Variants of an antibody Fv against a Paenibacillus O-glycosyl hydrolase

The target is an O-glycosyl hydrolase from Paenibacillus: MKRKQFVNFNTMSDASIQWNSINCAFTGTKNVKFRYALDKDTRYLDVYVNGEKVMSDAPFEATGSWGTWGETTVQLPFKSEVNTLKVVTTGTEGPNIDKITVSAQ

The starting Fv, with VH and VL each numbered sequentially, is: VH: QVQLVQSGAEVKKPGASVKVSCKASGYTITVYSMNWMRQAPGQGLEWMGWIFYPMGKSKYADKFQGRVTFTLDTSISTAYMELSRLRSDDTAVYYCARFERSTGLSFAYWGQGTLVTVSS VL: DVVMTQSPLSLPVTLGQPASISCRSSQSVVDSSGNNFLHWYLQKPGQSPQLLIYKASNRASGVPDRFSGSGSGTDFTLKISRVEAEDVGVYYCMQRLHLPYTFGQGTKLEIK

This is the structural model for those sequences.
Amino acid sequence: MKRKQFVNFNTMSDASIQWNSINCAFTGTKNVKFRYALDKDTRYLDVYVNGEKVMSDAPFEATGSWGTWGETTVQLPFKSEVNTLKVVTTGTEGPNIDKITVSAQ
Amino acid sequence: QVQLVQSGAEVKKPGASVKVSCKASGYTITVYSMNWMRQAPGQGLEWMGWIFYPMGKSKYADKFQGRVTFTLDTSISTAYMELSRLRSDDTAVYYCARFERSTGLSFAYWGQGTLVTVSS
Amino acid sequence: DVVMTQSPLSLPVTLGQPASISCRSSQSVVDSSGNNFLHWYLQKPGQSPQLLIYKASNRASGVPDRFSGSGSGTDFTLKISRVEAEDVGVYYCMQRLHLPYTFGQGTKLEIK
């Protein structure tokens, strides 16, 4: 299963991006692929699913420039029907996030 | 609340390996990274790297790349640092520590330290 | 690697007198939003390091107000307005913006 919710990115410290309408047929762990750009230095995000912090300080490694898009995939617990996903910068600038793709594990 | 309790002191010969444990309580170890530092006698602190279990990732400072491995046993909430091919200049107190977001991602929680002595 | 340079490395102080410790970084430790990712730790004799000041100027919980931090960018200062016996130990600055994370050499504060 593949889900694309919306395109968004944010480079501000202590900023967040939230996807409010991730709809899943079944409860379970899903693959979430982030497409992002990051010039240098690893940046870190906290990850919340349905309001619960499921990852703290998740590393996003540099892609080499703000014009170079890379990907990283995490496995996140979703419920059937509507889910929220939020990522929050951890006190540094975050990566520029283009989109996420949600798929079955 | 949050506690990090490390294994006891070790004496090793050059060329051997050491595996230091760090048992976490008061939080879910699989949500956070675990960082490792060391401090040689009379010297300052040195960051060795981190492990981030949820993504299966580890980062090692270049100085230790190839000699250090971080692992985690989630069933007992315990992180491990293994350093191989020990040299006398690896004699140090080794610490585990966790970041805290509310304090600017500072190391707010530290283990008590594990002295590893490497001698002939 | 970002080099963190502390001065002085040895700091004998008379009880009740002020103390000041300088920390300089070889690169800026400020992000684009103005946050200083510079922290101060105190390691008392025989203990693990403990957080003292975070993000240059914020006292950690339980830290007395005689401790203050200041500075931005590459130049930072830790001050103790009146040194007490419990302040003995080694003070470290640490940057957490750039990998690898790096510490200063330490400043050993002693009562003379």
């Amino acid at each position: 299963m593949k889900r694309k919710q919306f395109v968004n990115f944010n480079t501000m410290s202590d900023a967040s991006i939230q996807w409010n309408s991730i709809n899943c047929a079944f409860t379970g762990t899903k693959n979430v692929k982030f497409r992002y750009a990051l010039d240098k230095d690893t940046r870190y995000l906290d990850v919340y699913v349905n309001g619960e912090k499921v990852m703290s300080d998740a590393p996003f490694e540099a892609t080499g420039s703000w014009g170079t898009w890379g990907e990283t995939t995490v496995q996140l617990p979703f419920k059937s029907e509507v889910n929220t996903l939020k990522v929050v910068t951890t006190g540094t600038e975050g990566p520029n996030i283009d989109k996420i793709t949600v798929s079955a594990q | 609340q949050v506690q990090l309790v490390q294994s006891g002191a070790e004496v090793k010969k050059p060329g051997a390996s050491v595996k230091v444990s760090c048992k976490a309580s008061g939080y879910t170890i699989t949500v956070y990274s675990m960082n490792w530092m060391r401090q040689a006698p009379g010297q300052g602190l040195e960051w060795m790297g981190w492990i981030f279990y949820p993504m299966g990732k580890s980062k090692y400072a270049d100085k230790f790349q190839g000699r250090v491995t971080f692992t985690l046993d989630t069933s007992i909430s315990t992180a491990y640092m293994e350093l191989s091919r020990l040299r006398s200049d690896d004699t140090a107190v080794y610490y585990c520590a966790r970041f805290e977001r509310s304090t600017g991602l500072s190391f707010a929680y530290w283990g008590q330290g594990t002295l590893v002595t490497v001698s002939s | 690697d970002v080099v963190m340079t502390q001065s002085p490395l040895s700091l004998p102080v008379t009880l009740g007198q002020p103390a000041s410790i300088s920390c300089r970084s070889s690169q800026s430790v400020v992000d684009s939003s103005g946050n200083n990712f510079l922290h101060w730790y105190l390691q008392k004799p025989g203990q693990s390091p403990q957080l003292l000041i975070y993000k240059a100027s914020n006292r950690a919980s339980g830290v007395p107000d005689r401790f203050s931090g200041s500075g931005s960018g590459t130049d930072f200062t830790l001050k103790i307005s009146r040194v007490e016996a419990e302040d003995v130990g080694v003070y470290y600055c640490m940057q957490r913006l750039h990998l690898p994370y790096t510490f200063g050499q330490g400043t050993k504060l002693e009562i003379k």

Every structure and outcome here comes from computed predictions, and none is measured.

The first mutant has V to Q at VH position 31 and F to D at VL position 37, and the predicted effect is much weaker binding. VH V31 lies against target K53, V54, M55 and S56, with a backbone hydrogen bond to S56, while VL F37 rests on target G91 and T92. The mutant cannot be placed reliably on the target. Making two nonpolar contacts polar may be the cause. The starting Fv remains the working design.

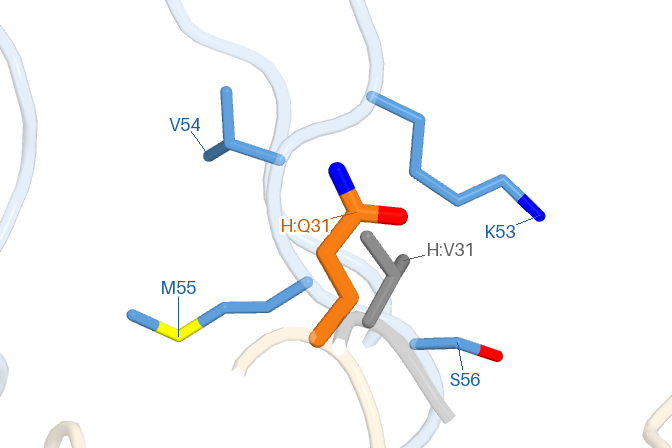
V to Q at VH position 31 beside target K53, V54, M55 and S56, with the old side chain gray, the new one orange and the target blue. Dashes in these pictures mark polar contacts in a single prediction; the text goes by what most predictions agree on, which may be fewer bonds.

The next mutant combines R to H at VH position 101 with F to W at VL position 37, and the predicted result is a gain in binding. VH R101 forms a salt bridge with target D14 and a hydrogen bond to the target T89 backbone. Histidine gives up both, keeps the contact with target T90 and adds one with D57. VL W37 retains target T92 but not G91. The Fv shifts, and VH P54 gains a backbone hydrogen bond with target Q75. The new seating may outweigh the lost salt bridge. Both edits enter the working design.

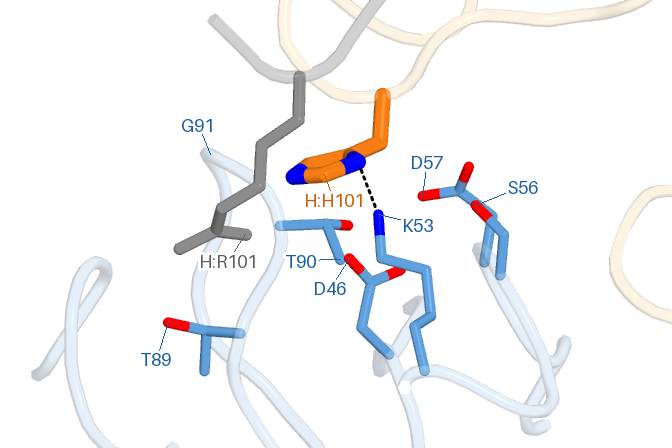
R to H at VH position 101, with target residues including D57, T89 and T90.

If F to L at VH position 52 and S to Y at VL position 32 are made, binding is expected to be severely compromised. VH F52 covers target M55, A58 and P59, and VL S32 touches target K40 and hydrogen bonds to D41 and R43. No dependable arrangement emerges for the mutant. Leucine may cover the nonpolar patch less well, or tyrosine may crowd a polar site that suits serine. Neither edit is kept.

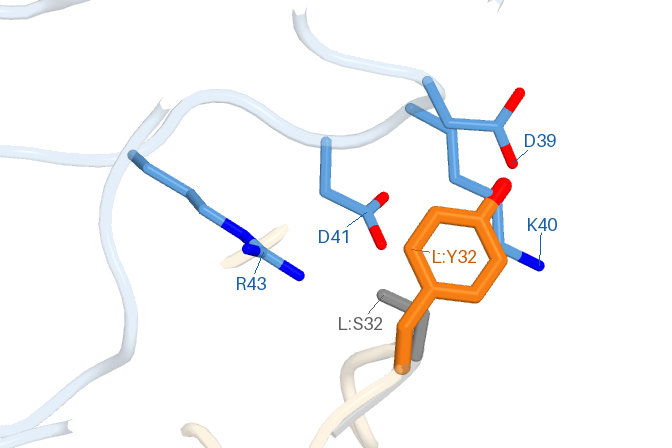
S to Y at VL position 32, with the mutant laid onto the earlier pose near target K40, D41 and R43.

The binder next receives V to I at VH position 31 and N to T at VL position 35. The computed outcome for binding is a decline. VH I31 reproduces the contacts of valine, while VL T35 loses the asparagine's faint touch on target G91 and T92. Elsewhere, VH W50 and M55 gain packing, but VH H101 leaves target D57 and VL S32 loses its bond to target D41. These indirect losses may matter, since the edited sites explain little. The working design stands.

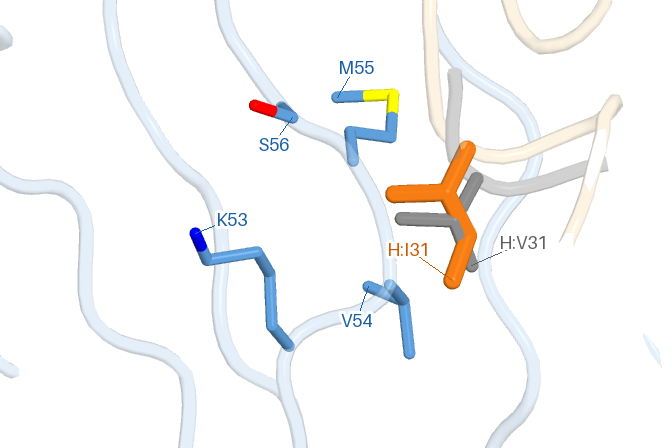
V to I at VH position 31, beside target K53, V54, M55 and S56.

Following S to K at VL position 32 and L to S at VL position 97, the modelled complex shows impaired binding. VL K32 meets target E93 in place of K40, D41 and R43, and VL S97 only grazes target D41, against which leucine packs. The Fv moves, losing the bond from VH P54 to target Q75 and the contact of VH H101 with target D57. The new partner apparently fails to repay these losses, and both edits are dropped.

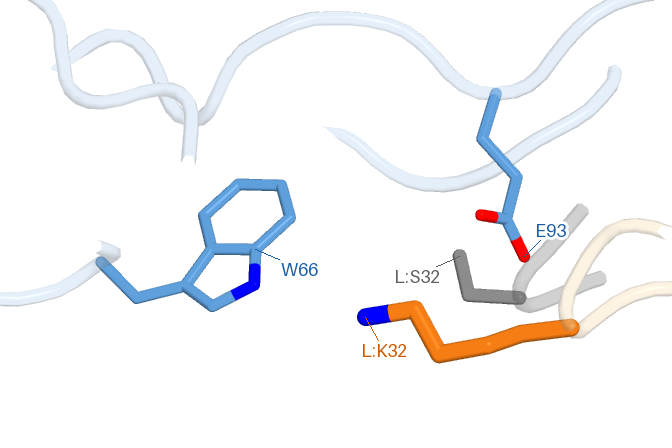
S to K at VL position 32 near target W66 and E93, with the old binder laid onto the new pose.

The predicted effect of W to F at VL position 37 is stronger binding. Either ring rests on target T92, but the pose changes. VH S33 now hydrogen bonds to target D57 and VH W50 to target Y44, while the bond to target Q75 is lost. The benefit seems to come from this reseating. The mutant becomes the working design, and because it differs from the start only by VH H101, it also supports that histidine.

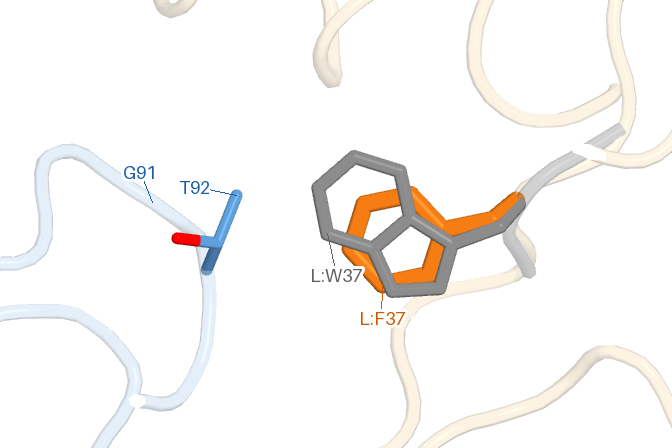
W to F at VL position 37 near target G91 and T92, with the old binder laid onto the new pose.

For G to V at VH position 56 with F to W at VL position 37, the predicted result is a gain over the working design. VH G56 has no stable partner, and valine only brushes target Q75, while VL W37 makes less contact with target T92 than phenylalanine does. As the Fv shifts, VH P54 regains its bond to target Q75 and meets L76, and VH K59 forms a salt bridge with target E61, although the hydrogen bonds from VH S33 and W50 disappear. Both edits are carried forward. Only VH V56 separates this mutant from the earlier working design with VL W37, so valine appears to help, perhaps by shaping its loop.

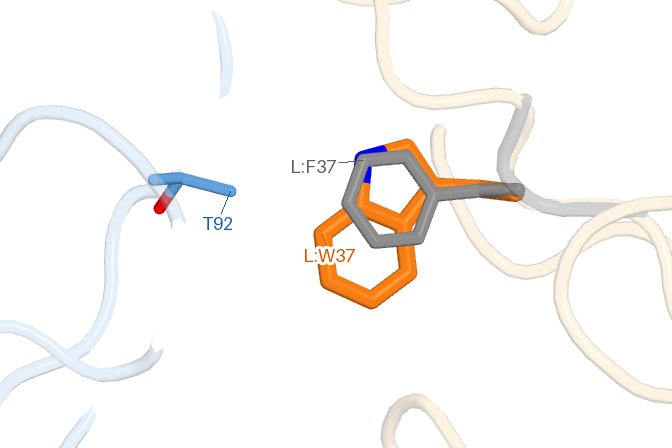
F to W at VL position 37 beside target T92, with the old binder laid onto the new pose.

If F to S at VH position 99 and L to I at VH position 105 are made, predicted binding stays about the same. Serine gives up the ring's contacts with target S56 and D57, whereas isoleucine lies against target Y44 and D57 as leucine does. This suggests that the ring contributes little despite touching the target. The edits are not adopted.

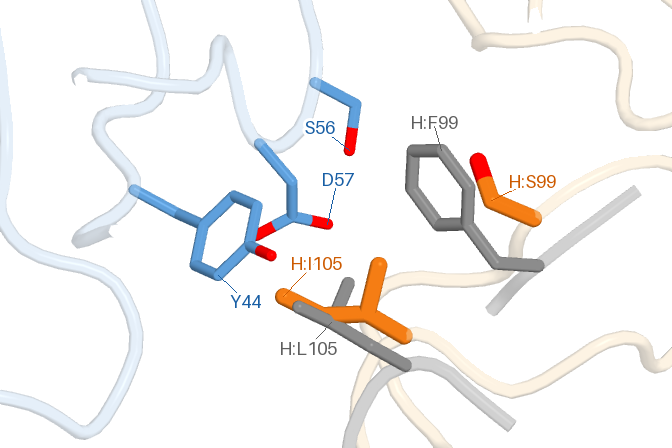
F to S at VH position 99 and L to I at VH position 105, with target Y44, S56 and D57.

Another mutant carries H to R at VH position 101 and L to I at VH position 105. The expected outcome for binding is a steep decline. VH H101 hydrogen bonds to target D57 and lies against D57 and T90. Arginine still reaches target D57 but trades T90 for Y44, and VH I105 loses its hold on the target. Since that isoleucine is tolerated in the preceding mutant, arginine is the likelier cause, possibly by displacing it. The working design is unchanged.

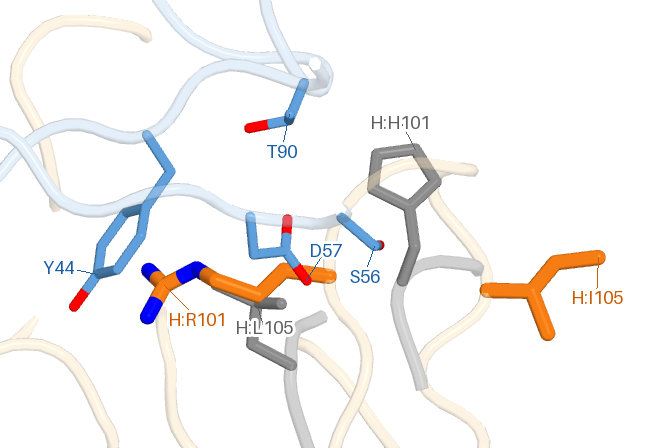
H to R at VH position 101 and L to I at VH position 105, with target Y44, S56, D57 and T90.

Following V to H at VH position 31 and L to H at VL position 97, the complex is predicted to show greatly impaired binding. Valine sits along target K53 to M55, and leucine against target D41. Rigid, polar rings may fit these sites poorly, but the mutant's placement is too uncertain to tell. Both edits are set aside.

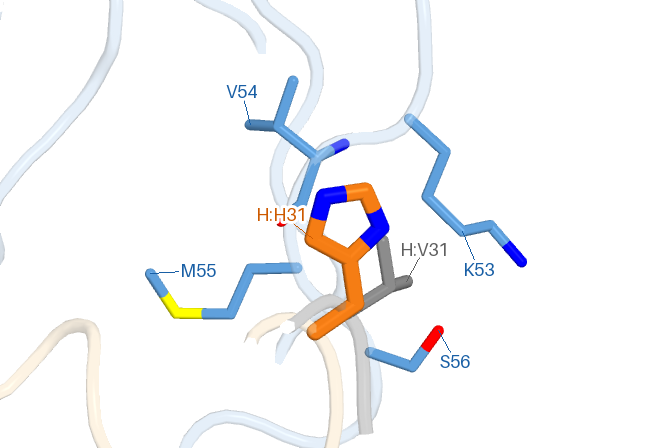
V to H at VH position 31, beside target K53, V54, M55 and S56.

With F to T at VH position 99 and L to S at VL position 97, binding is expected to get neither stronger nor weaker. The edited residues lose their contacts with target S56 and D57 and with target D41, respectively. New contacts from VH V56 to target T73 and from VL S33 to target T92 may compensate. Neither large side chain seems essential here, but the working design stays as it is.

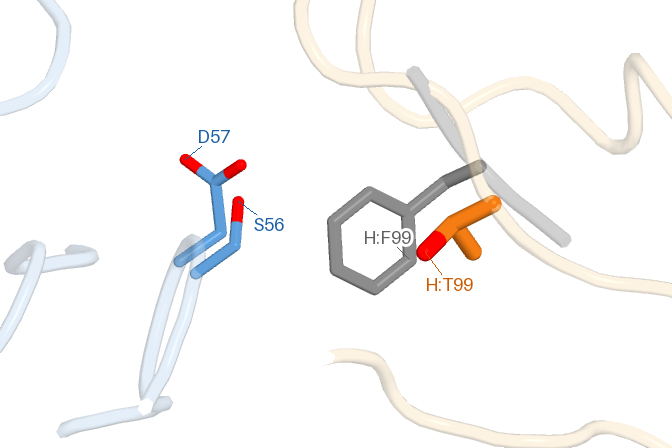
F to T at VH position 99, beside target S56 and D57.

For H to Y at both VH position 101 and VL position 98, the computed result is a large loss of binding. VH H101 hydrogen bonds to target D57, whereas VL H98 only skims target D41. A bulkier ring may disrupt the fit beside target D57, but the mutant has no reliable placement to show which edit matters. Neither is kept.

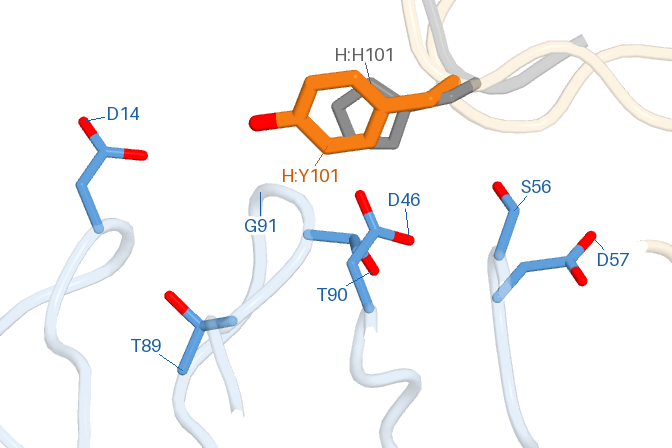
H to Y at VH position 101, with target residues including D46, D57 and T90.

If V to E at VH position 31 and H to R at VH position 101 are made, binding is predicted to be compromised. VH E31 keeps the backbone bond to target S56 and adds a salt bridge with K53, but leaves V54. VH R101 replaces histidine's hydrogen bond with salt bridges to target D46 and D57, while approaching the positive charge of target K53. That repulsion, and the cost of stripping water from charged groups, may outweigh the new pairings. The edits are not retained.

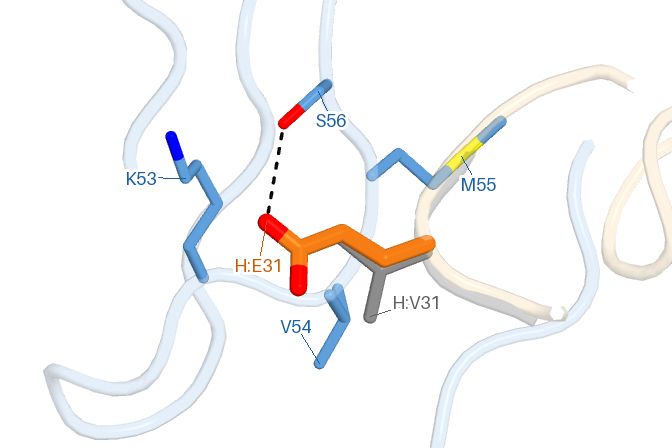
V to E at VH position 31, beside target K53, V54, M55 and S56.

The binder next receives F to P at VH position 52 and N to H at VL position 35. The predicted outcome for binding is a sharp decline. VH F52 covers target M55 and P59, while VL N35 hardly reaches target T92. The mutant's position is uncertain, but proline removes the aromatic surface and may distort the loop. The working design stands.

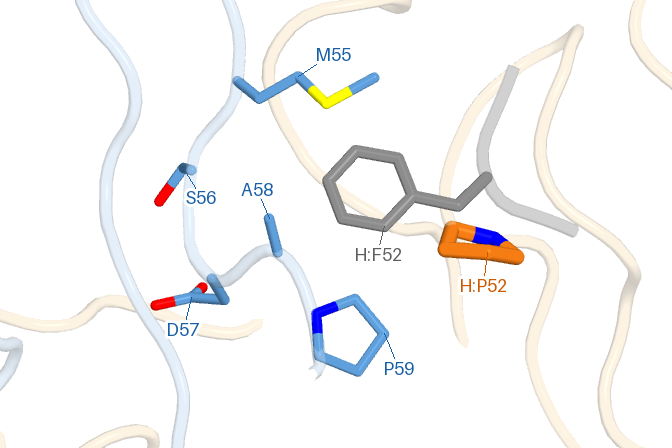
F to P at VH position 52, with target residues including M55 and P59.

Following M to V at VH position 55, the modelled complex shows greatly impaired binding. Methionine lies against target M55 and P59, and with valine no trustworthy arrangement emerges. The shorter, branched side chain may fail to reach this nonpolar patch. The edit is dropped.

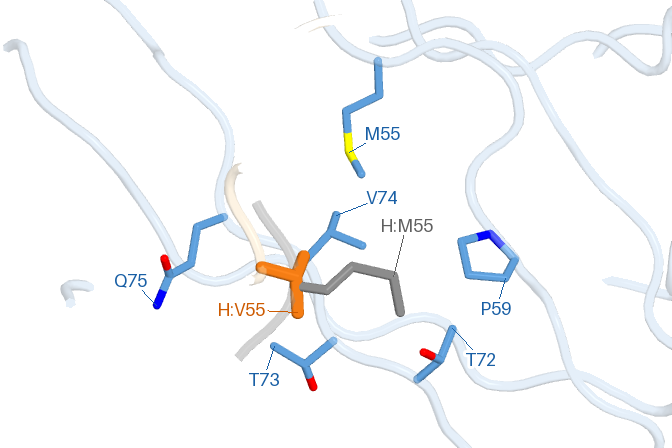
M to V at VH position 55, with target residues including M55, P59 and V74.

The best design carries G to V at VH position 56, R to H at VH position 101 and F to W at VL position 37, and is predicted to bind far better than the start. Its sequence is: VH: QVQLVQSGAEVKKPGASVKVSCKASGYTITVYSMNWMRQAPGQGLEWMGWIFYPMVKSKYADKFQGRVTFTLDTSISTAYMELSRLRSDDTAVYYCARFEHSTGLSFAYWGQGTLVTVSS VL: DVVMTQSPLSLPVTLGQPASISCRSSQSVVDSSGNNWLHWYLQKPGQSPQLLIYKASNRASGVPDRFSGSGSGTDFTLKISRVEAEDVGVYYCMQRLHLPYTFGQGTKLEIK

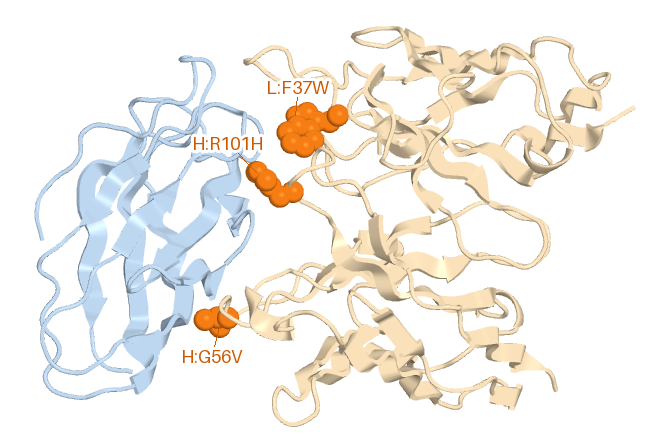
The whole final complex, with the target pale blue, the binder pale orange and the side chains that differ from the start as orange spheres.

The predictions favor nonpolar cover for target M55 and P59, supplied by VH W50, F52, P54 and M55, with the clearest evidence for the long, flexible methionine. They favor valine at VH position 56, apparently for its effect on seating, and histidine at VH position 101, beside target D57. Paired edits also suggest keeping a compact valine at VH position 31, along target K53 to S56, and a small, polar serine at VL position 32, near target R43. VL position 37 accepts phenylalanine or tryptophan depending on context, and VH position 99 tolerates small polar residues.

The predictions argue against valine at VH position 55 and, less directly, against losing the ring at VH position 52, polar residues at VH position 31, arginine or tyrosine at VH position 101, and large residues at VL position 32. Fit appears to matter more on this surface than added salt bridges.